# A nanobody interface with thiamine-phosphate synthase

The starting design was a nanobody modelled against thiamine-phosphate synthase from Verrucomicrobiota. Its CDR3 ran alongside the target's N-terminal segment, while CDR2 and part of the framework covered a nearby helix end and loops.

Target: MKKFNLHLYLVTDEASKCRLSLLETVRKAADGGVTIVQYRSTNPDAGTCYREALPIRDFLASRGIPFIVNNRIDLALALEADGVHIGQRDLPVPSVRAMIGPDKILGLSVSNKEQLRAVDASLVDYLGMGPVFPTISKLNAPPVLGVEGFAALASQSPLPVVAIGGLDAERARQVRATGTASGIAVVSAICGAENPETAARALA

Starting nanobody: QLQLVESGGGLVQAGGSMRLSCAASRNLINYHSGWHRQAPGKQRELVAKIQGSVIHYADSVKGRFTISRDNTKNTVYLQMNSLKVEDTAVYYCAAEEVHVAVIYWGQGTQVTVSS

In silico complex, binder last:
Amino acid sequence: MKKFNLHLYLVTDEASKCRLSLLETVRKAADGGVTIVQYRSTNPDAGTCYREALPIRDFLASRGIPFIVNNRIDLALALEADGVHIGQRDLPVPSVRAMIGPDKILGLSVSNKEQLRAVDASLVDYLGMGPVFPTISKLNAPPVLGVEGFAALASQSPLPVVAIGGLDAERARQVRATGTASGIAVVSAICGAENPETAARALA
Amino acid sequence: QLQLVESGGGLVQAGGSMRLSCAASRNLINYHSGWHRQAPGKQRELVAKIQGSVIHYADSVKGRFTISRDNTKNTVYLQMNSLKVEDTAVYYCAAEEVHVAVIYWGQGTQVTVSS
Repeated sequence: MKKFNLHLYLVTDEASKCRLSLLETVRKAADGGVTIVQYRSTNPDAGTCYREALPIRDFLASRGIPFIVNNRIDLALALEADGVHIGQRDLPVPSVRAMIGPDKILGLSVSNKEQLRAVDASLVDYLGMGPVFPTISKLNAPPVLGVEGFAALASQSPLPVVAIGGLDAERARQVRATGTASGIAVVSAICGAENPETAARALA
Repeated sequence: QLQLVESGGGLVQAGGSMRLSCAASRNLINYHSGWHRQAPGKQRELVAKIQGSVIHYADSVKGRFTISRDNTKNTVYLQMNSLKVEDTAVYYCAAEEVHVAVIYWGQGTQVTVSS
């Protein structure tokens, strides 16, 4: 049984949107209480992504913080990631589970009841649910759930749930107060912050 | 590790009632508690869940089943009334540690509803 902490989940932004280098952003965020990190990039050049992510993977390993790769199974395997996170347009869950094996973390994005009902809880370890609030961090986002819509959906989940989408410290408190989330995930609230450590601490 | 042991299953006639219990090896204050079931040839499905003060029931059991938790006894209950043949399944107690993506499962208890 793989045990990992979802309390404060950092999803990396593009390096150009960070005030510090991506690695330094991750280091300071970890000092601020981030418990799990997902590397997410729209750059199609796998070699560039590998070189960018490798020092992040090494740092996270040194802190015992799980390292997750978004979308790209081949990149996750090459980086020896602790797991992957996939969306509804990625390869089917059974295929991804077969590729990464039984012991790696597998997360899945879900934004509505239909998608939730399709989840095979024997193959997936956690769900990302959102967007809770409007966000520009992810293109082509599904309709906004709102705090009430998030809580209603999350309460139906057979798996641990991480809330994502448009969260800042105040919005994170609202989500946590529902009692239905295992954690919250942010992108720009930490990556775009002048001080990622302080930003992470406020979100913890 | 958190251990969960279900009891209270068995054979019951349609229209009848049954109460399942789930004893935990430690207090459940930092856990979300739930009941799941798996009918023959079906996937395991969520039946009821408690997350703090939030309670959820599957549509198929609303109004008939009640989940409750006694933190002083480290026990989660599922009161099942107006039982139907389609409620026949193995029922599993589940506890999800808050903030930690781990679900602990009981061994399951068989509930058989006869017509």

All structures here were computed, and every effect on binding reflects a prediction model's assessment of the interface, not a measurement. Residues are numbered sequentially along each chain, not by an antibody scheme.

## CDR3 along the target's N-terminus

The first mutant carried H99N. The binder's His99 had paired backbones with target Leu6 and hydrogen-bonded to target His7. This mutant came out behind the start in the prediction and was dropped. It could not be placed reliably on the target, perhaps because the shorter asparagine could not reproduce the imidazole's interactions.

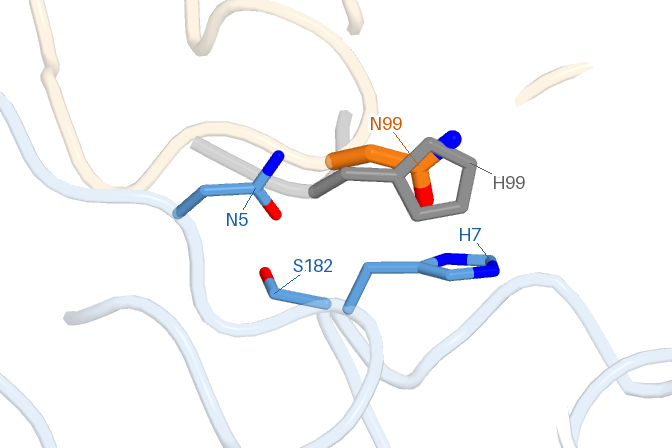
H99N near target Asn5, His7 and Ser182, with the old side chain gray, the new one orange and target residues blue. Each close-up shows one of several predicted models, with close polar atoms joined by dashes; some don't hold up in repeat predictions, and the text doesn't count them.

Next, V100W and V102G were made together. Val100 had rested on target Lys3, and Val102 on target Met1 and Lys3. The pair gave a better predicted binder and became the best design so far. Trp100 spread across target Lys3, Phe4 and Asn5, while Gly102 only grazed the surface. The broad indole may have offset losses elsewhere: Gln51's packing against target Thr180 and Glu96's hydrogen bond to target Ser182. This mutant alone could not divide the credit.

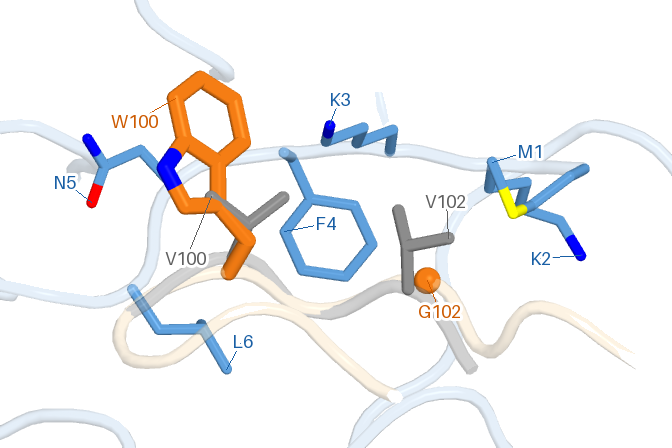
V100W and V102G beside the target segment from Met1 to Leu6.

## Around the target's Thr180 loop

Q51R changed a CDR2 glutamine that hydrogen-bonded to the backbone of target Thr180. The prediction put it far behind the best design so far. No dependable pose emerged, and arginine was plausibly too long for that backbone contact.

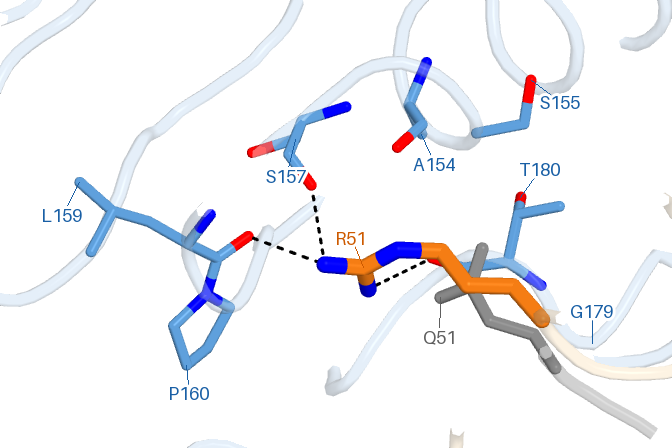
Q51R among target Ser155, Pro160, Gly179 and Thr180.

V54L enlarged a valine lying against target Thr180. The result was a much poorer predicted binder. Leucine merely brushed target Thr178 and Thr180, although the binder's Glu96 regained its bond to target Ser182. Compact, beta-branched valine probably fitted this surface better.

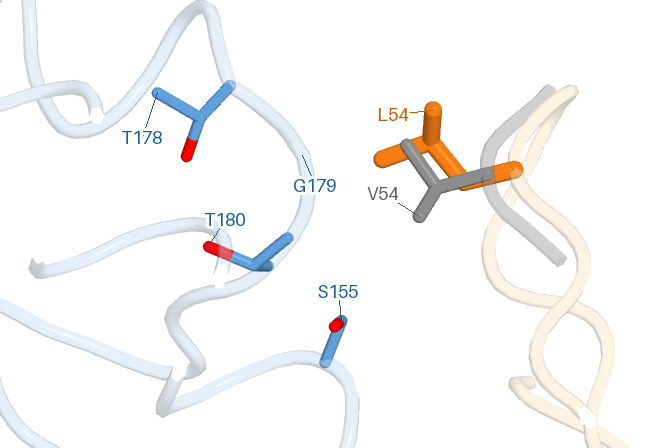
V54L next to target Thr178, Gly179 and Thr180.

H32F and H99D came as a pair. In CDR1, His32 had skimmed target Gly179 and Ala181, while His99 in CDR3 held target Leu6 and His7. The mutant fell far behind in the prediction, with its placement uncertain. Losing the His99 ring again was a likely contributor, though H32F was never tested alone.

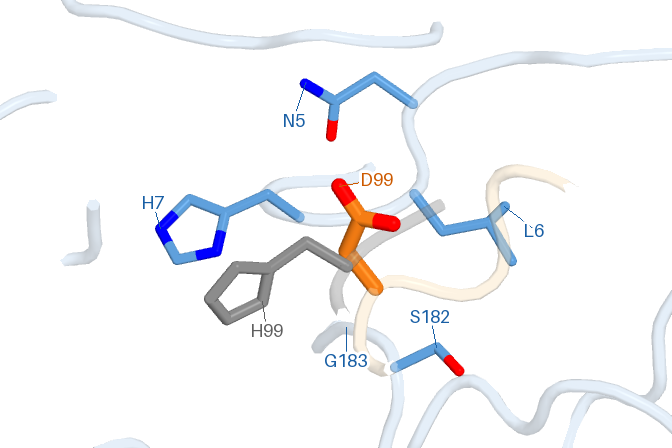
H99D laid onto the earlier design's pose, near target Leu6, His7 and Ser182.

## The helix end and the Phe4–Pro160 surface

Another mutant combined K49Y with I103M. Lys49 had hydrogen-bonded to the backbone of target Ala154, Ser155 and Ser157, and Ile103 had lightly touched target Met1 and Pro158 through Pro160. Predicted binding was far poorer, and no clear pose formed. Lysine's ammonium group suits the exposed carbonyls at a helix end, so its loss may have mattered, but methionine could also have contributed.

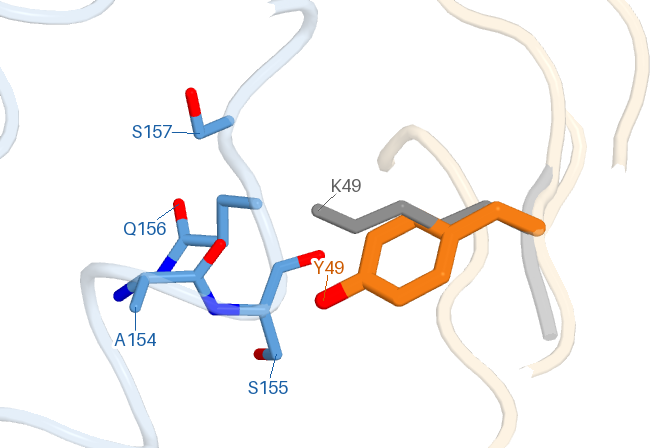
K49Y superimposed on the earlier design's pose, beside target Ala154 through Ser157.

A101Y replaced an alanine that paired backbones with target Phe4 and nestled against target Phe4, Leu6 and Pro160. It came out far behind in the prediction. The model found no convincing arrangement, suggesting that a space suited to a methyl group could not take a ring.

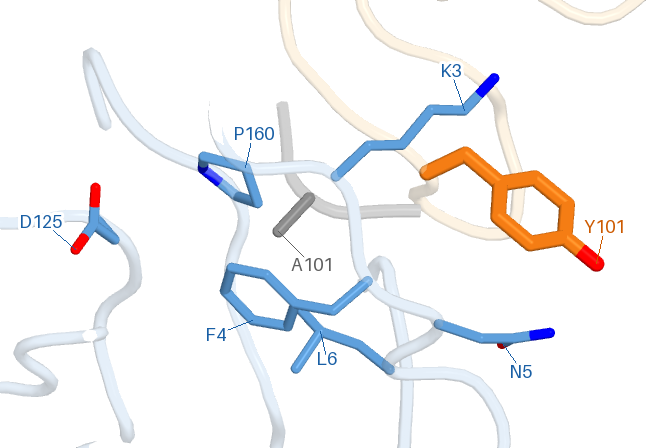
A101Y laid onto the earlier design's pose, with target Phe4, Leu6, Asp125 and Pro160.

W100V with A101L changed both that alanine and the tryptophan covering target Lys3 through Asn5. This too was a much poorer predicted binder, without a trustworthy pose. Reduced coverage, crowding by leucine, or both could have been responsible.

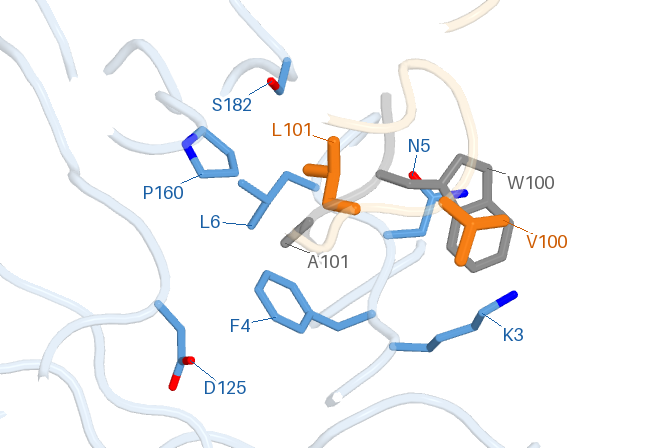
W100V and A101L near target Lys3, Phe4, Leu6 and Pro160.

W100Y alone exchanged the ring lying over target Lys3, Phe4 and Asn5. The prediction placed it far behind and left the pose unresolved. Being aromatic was apparently not enough, and the indole's size or shape probably mattered.

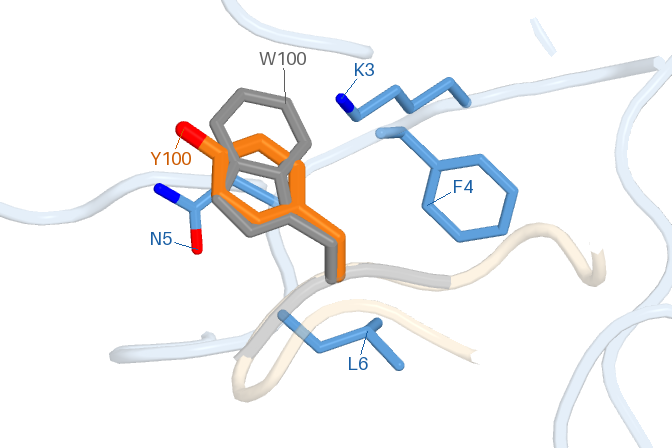
W100Y alongside target Lys3 through Leu6.

K49R and A101K altered the lysine at the target's helix end and the alanine facing target Phe4, Leu6 and Pro160. Together they made a far poorer predicted binder with no settled placement. A long, charged side chain at binder position 101 seemed ill suited to those nonpolar neighbours, though arginine's effect could not be separated out.

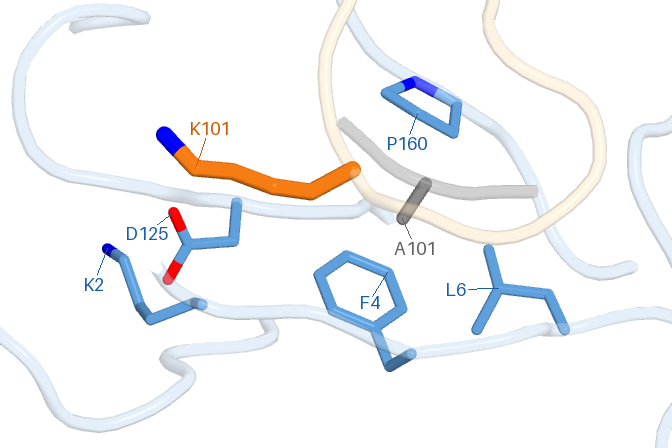
A101K with target Phe4, Leu6, Asp125 and Pro160.

## CDR2 over Ser155 and Gln156

H56Y changed a histidine resting on target Ser155 and Gln156. It came out ahead in the prediction and joined Trp100 and Gly102 in the best design so far. Tyr56 touched the same residues, so the contacts did not explain the gain, although a larger ring might have covered them more fully.

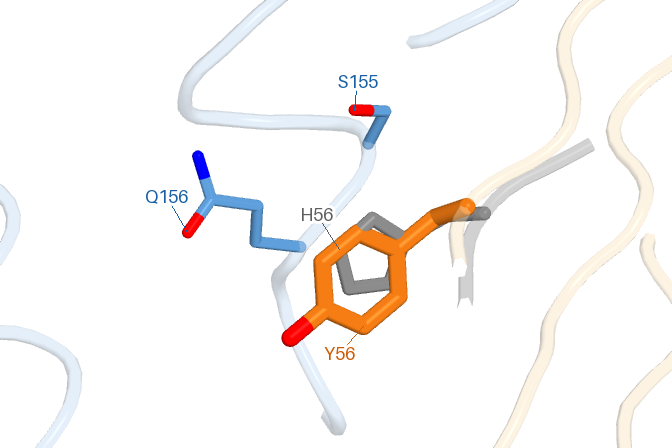
H56Y against target Ser155 and Gln156.

## CDR3 between Met1 and Pro160

I103F replaced an isoleucine then in faint contact with target Met1, Pro158 and Leu159. This mutant was a much poorer predicted binder. Its pose was unreliable, hinting that loose contact had not meant room for a rigid ring.

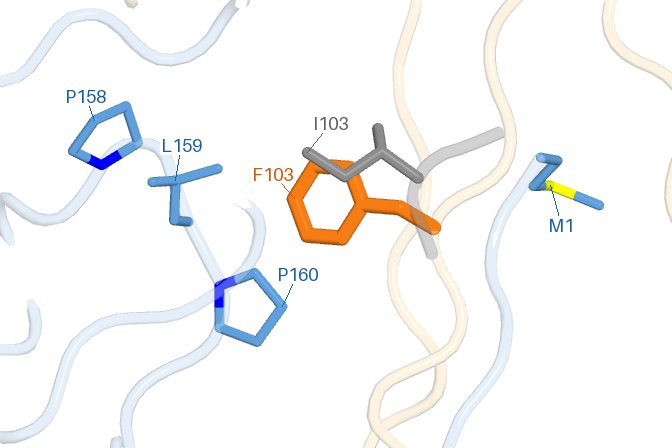
I103F near target Met1 and Pro158 through Pro160.

E96S shortened a glutamate that leaned on target Pro160. The mutant came out far ahead in the prediction and became the best design so far. Ser96 made no consistent target contact, but the binder's Ile103 now settled against Pro160. Removing a bulky, charged group beside a nonpolar patch may have eased that packing and avoided the cost of stripping water from a carboxylate.

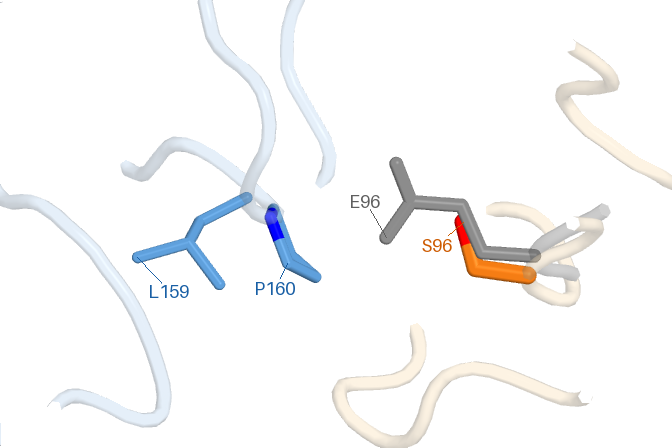
E96S beside target Leu159 and Pro160.

Y56H and A101V followed. Tyr56 had covered target Ser155 and Gln156, and Ala101 still lay against target Phe4 and Leu6. In the prediction the pair dropped far behind, with no well-defined pose. Histidine had already been the less favored residue at position 56, so valine could not take all the blame, though every mutant enlarging Ala101 had fared badly.

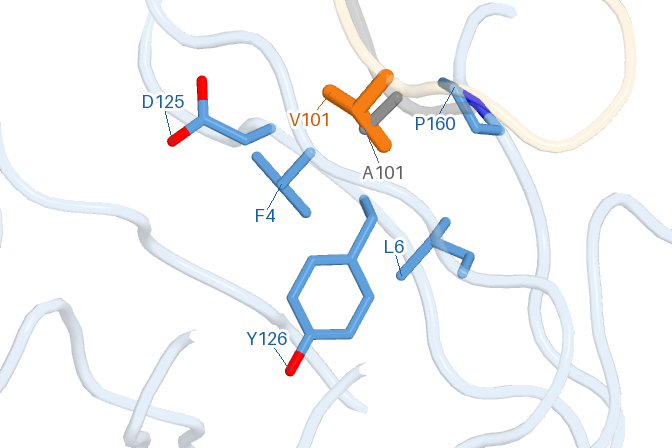
A101V among target Phe4, Leu6, Tyr126 and Pro160.

G102V restored the starting valine where glycine had only skirted target Met1, Lys2 and Pro160. It produced a far poorer predicted binder. Val102 pressed against target Met1 and Lys3, and the binder's His32, Ala101 and Ile103 also gained contacts. However, target Lys3 lost its salt bridge with Glu97 and its hydrogen bond with Tyr104. Glycine probably supplied the room or backbone freedom for those polar interactions, which the added contacts did not make up for.

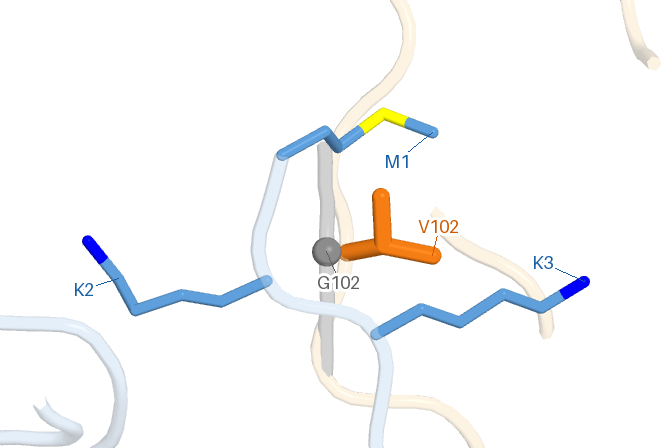
G102V next to target Met1, Lys2 and Lys3.

## The interface as a whole

The best design overall carried H56Y, E96S, V100W and V102G. It was a far better predicted binder than the start, with a confidently modelled interface.

Final nanobody: QLQLVESGGGLVQAGGSMRLSCAASRNLINYHSGWHRQAPGKQRELVAKIQGSVIYYADSVKGRFTISRDNTKNTVYLQMNSLKVEDTAVYYCAASEVHWAGIYWGQGTQVTVSS

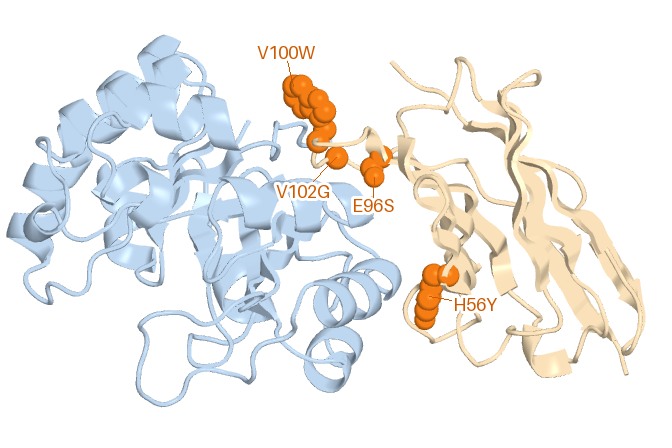
The final complex, with the target pale blue, the binder pale orange and side chains that differ from the start as orange spheres.

The predictions favored a CDR3 that paired backbones with target Phe4 and Leu6. Along that stretch they preferred histidine at binder position 99, tryptophan at 100, a small alanine at 101 and glycine at 102, with Glu97 and Tyr104 engaging target Lys3. Near target Pro160, they favored a small, neutral serine at 96 and isoleucine at 103, while the unedited framework residues His36 and Leu46 covered target Pro158.

In CDR2, the preferred arrangement had Lys49 and Gln51 bonding to the target backbone, compact Val54 on target Thr180, and Tyr56 over the helix end. The predictions argued against extra bulk at binder positions 51, 54, 101, 102 and 103, against replacing His99 or Trp100, and against gaining packing at the expense of the polar contacts to target Lys3.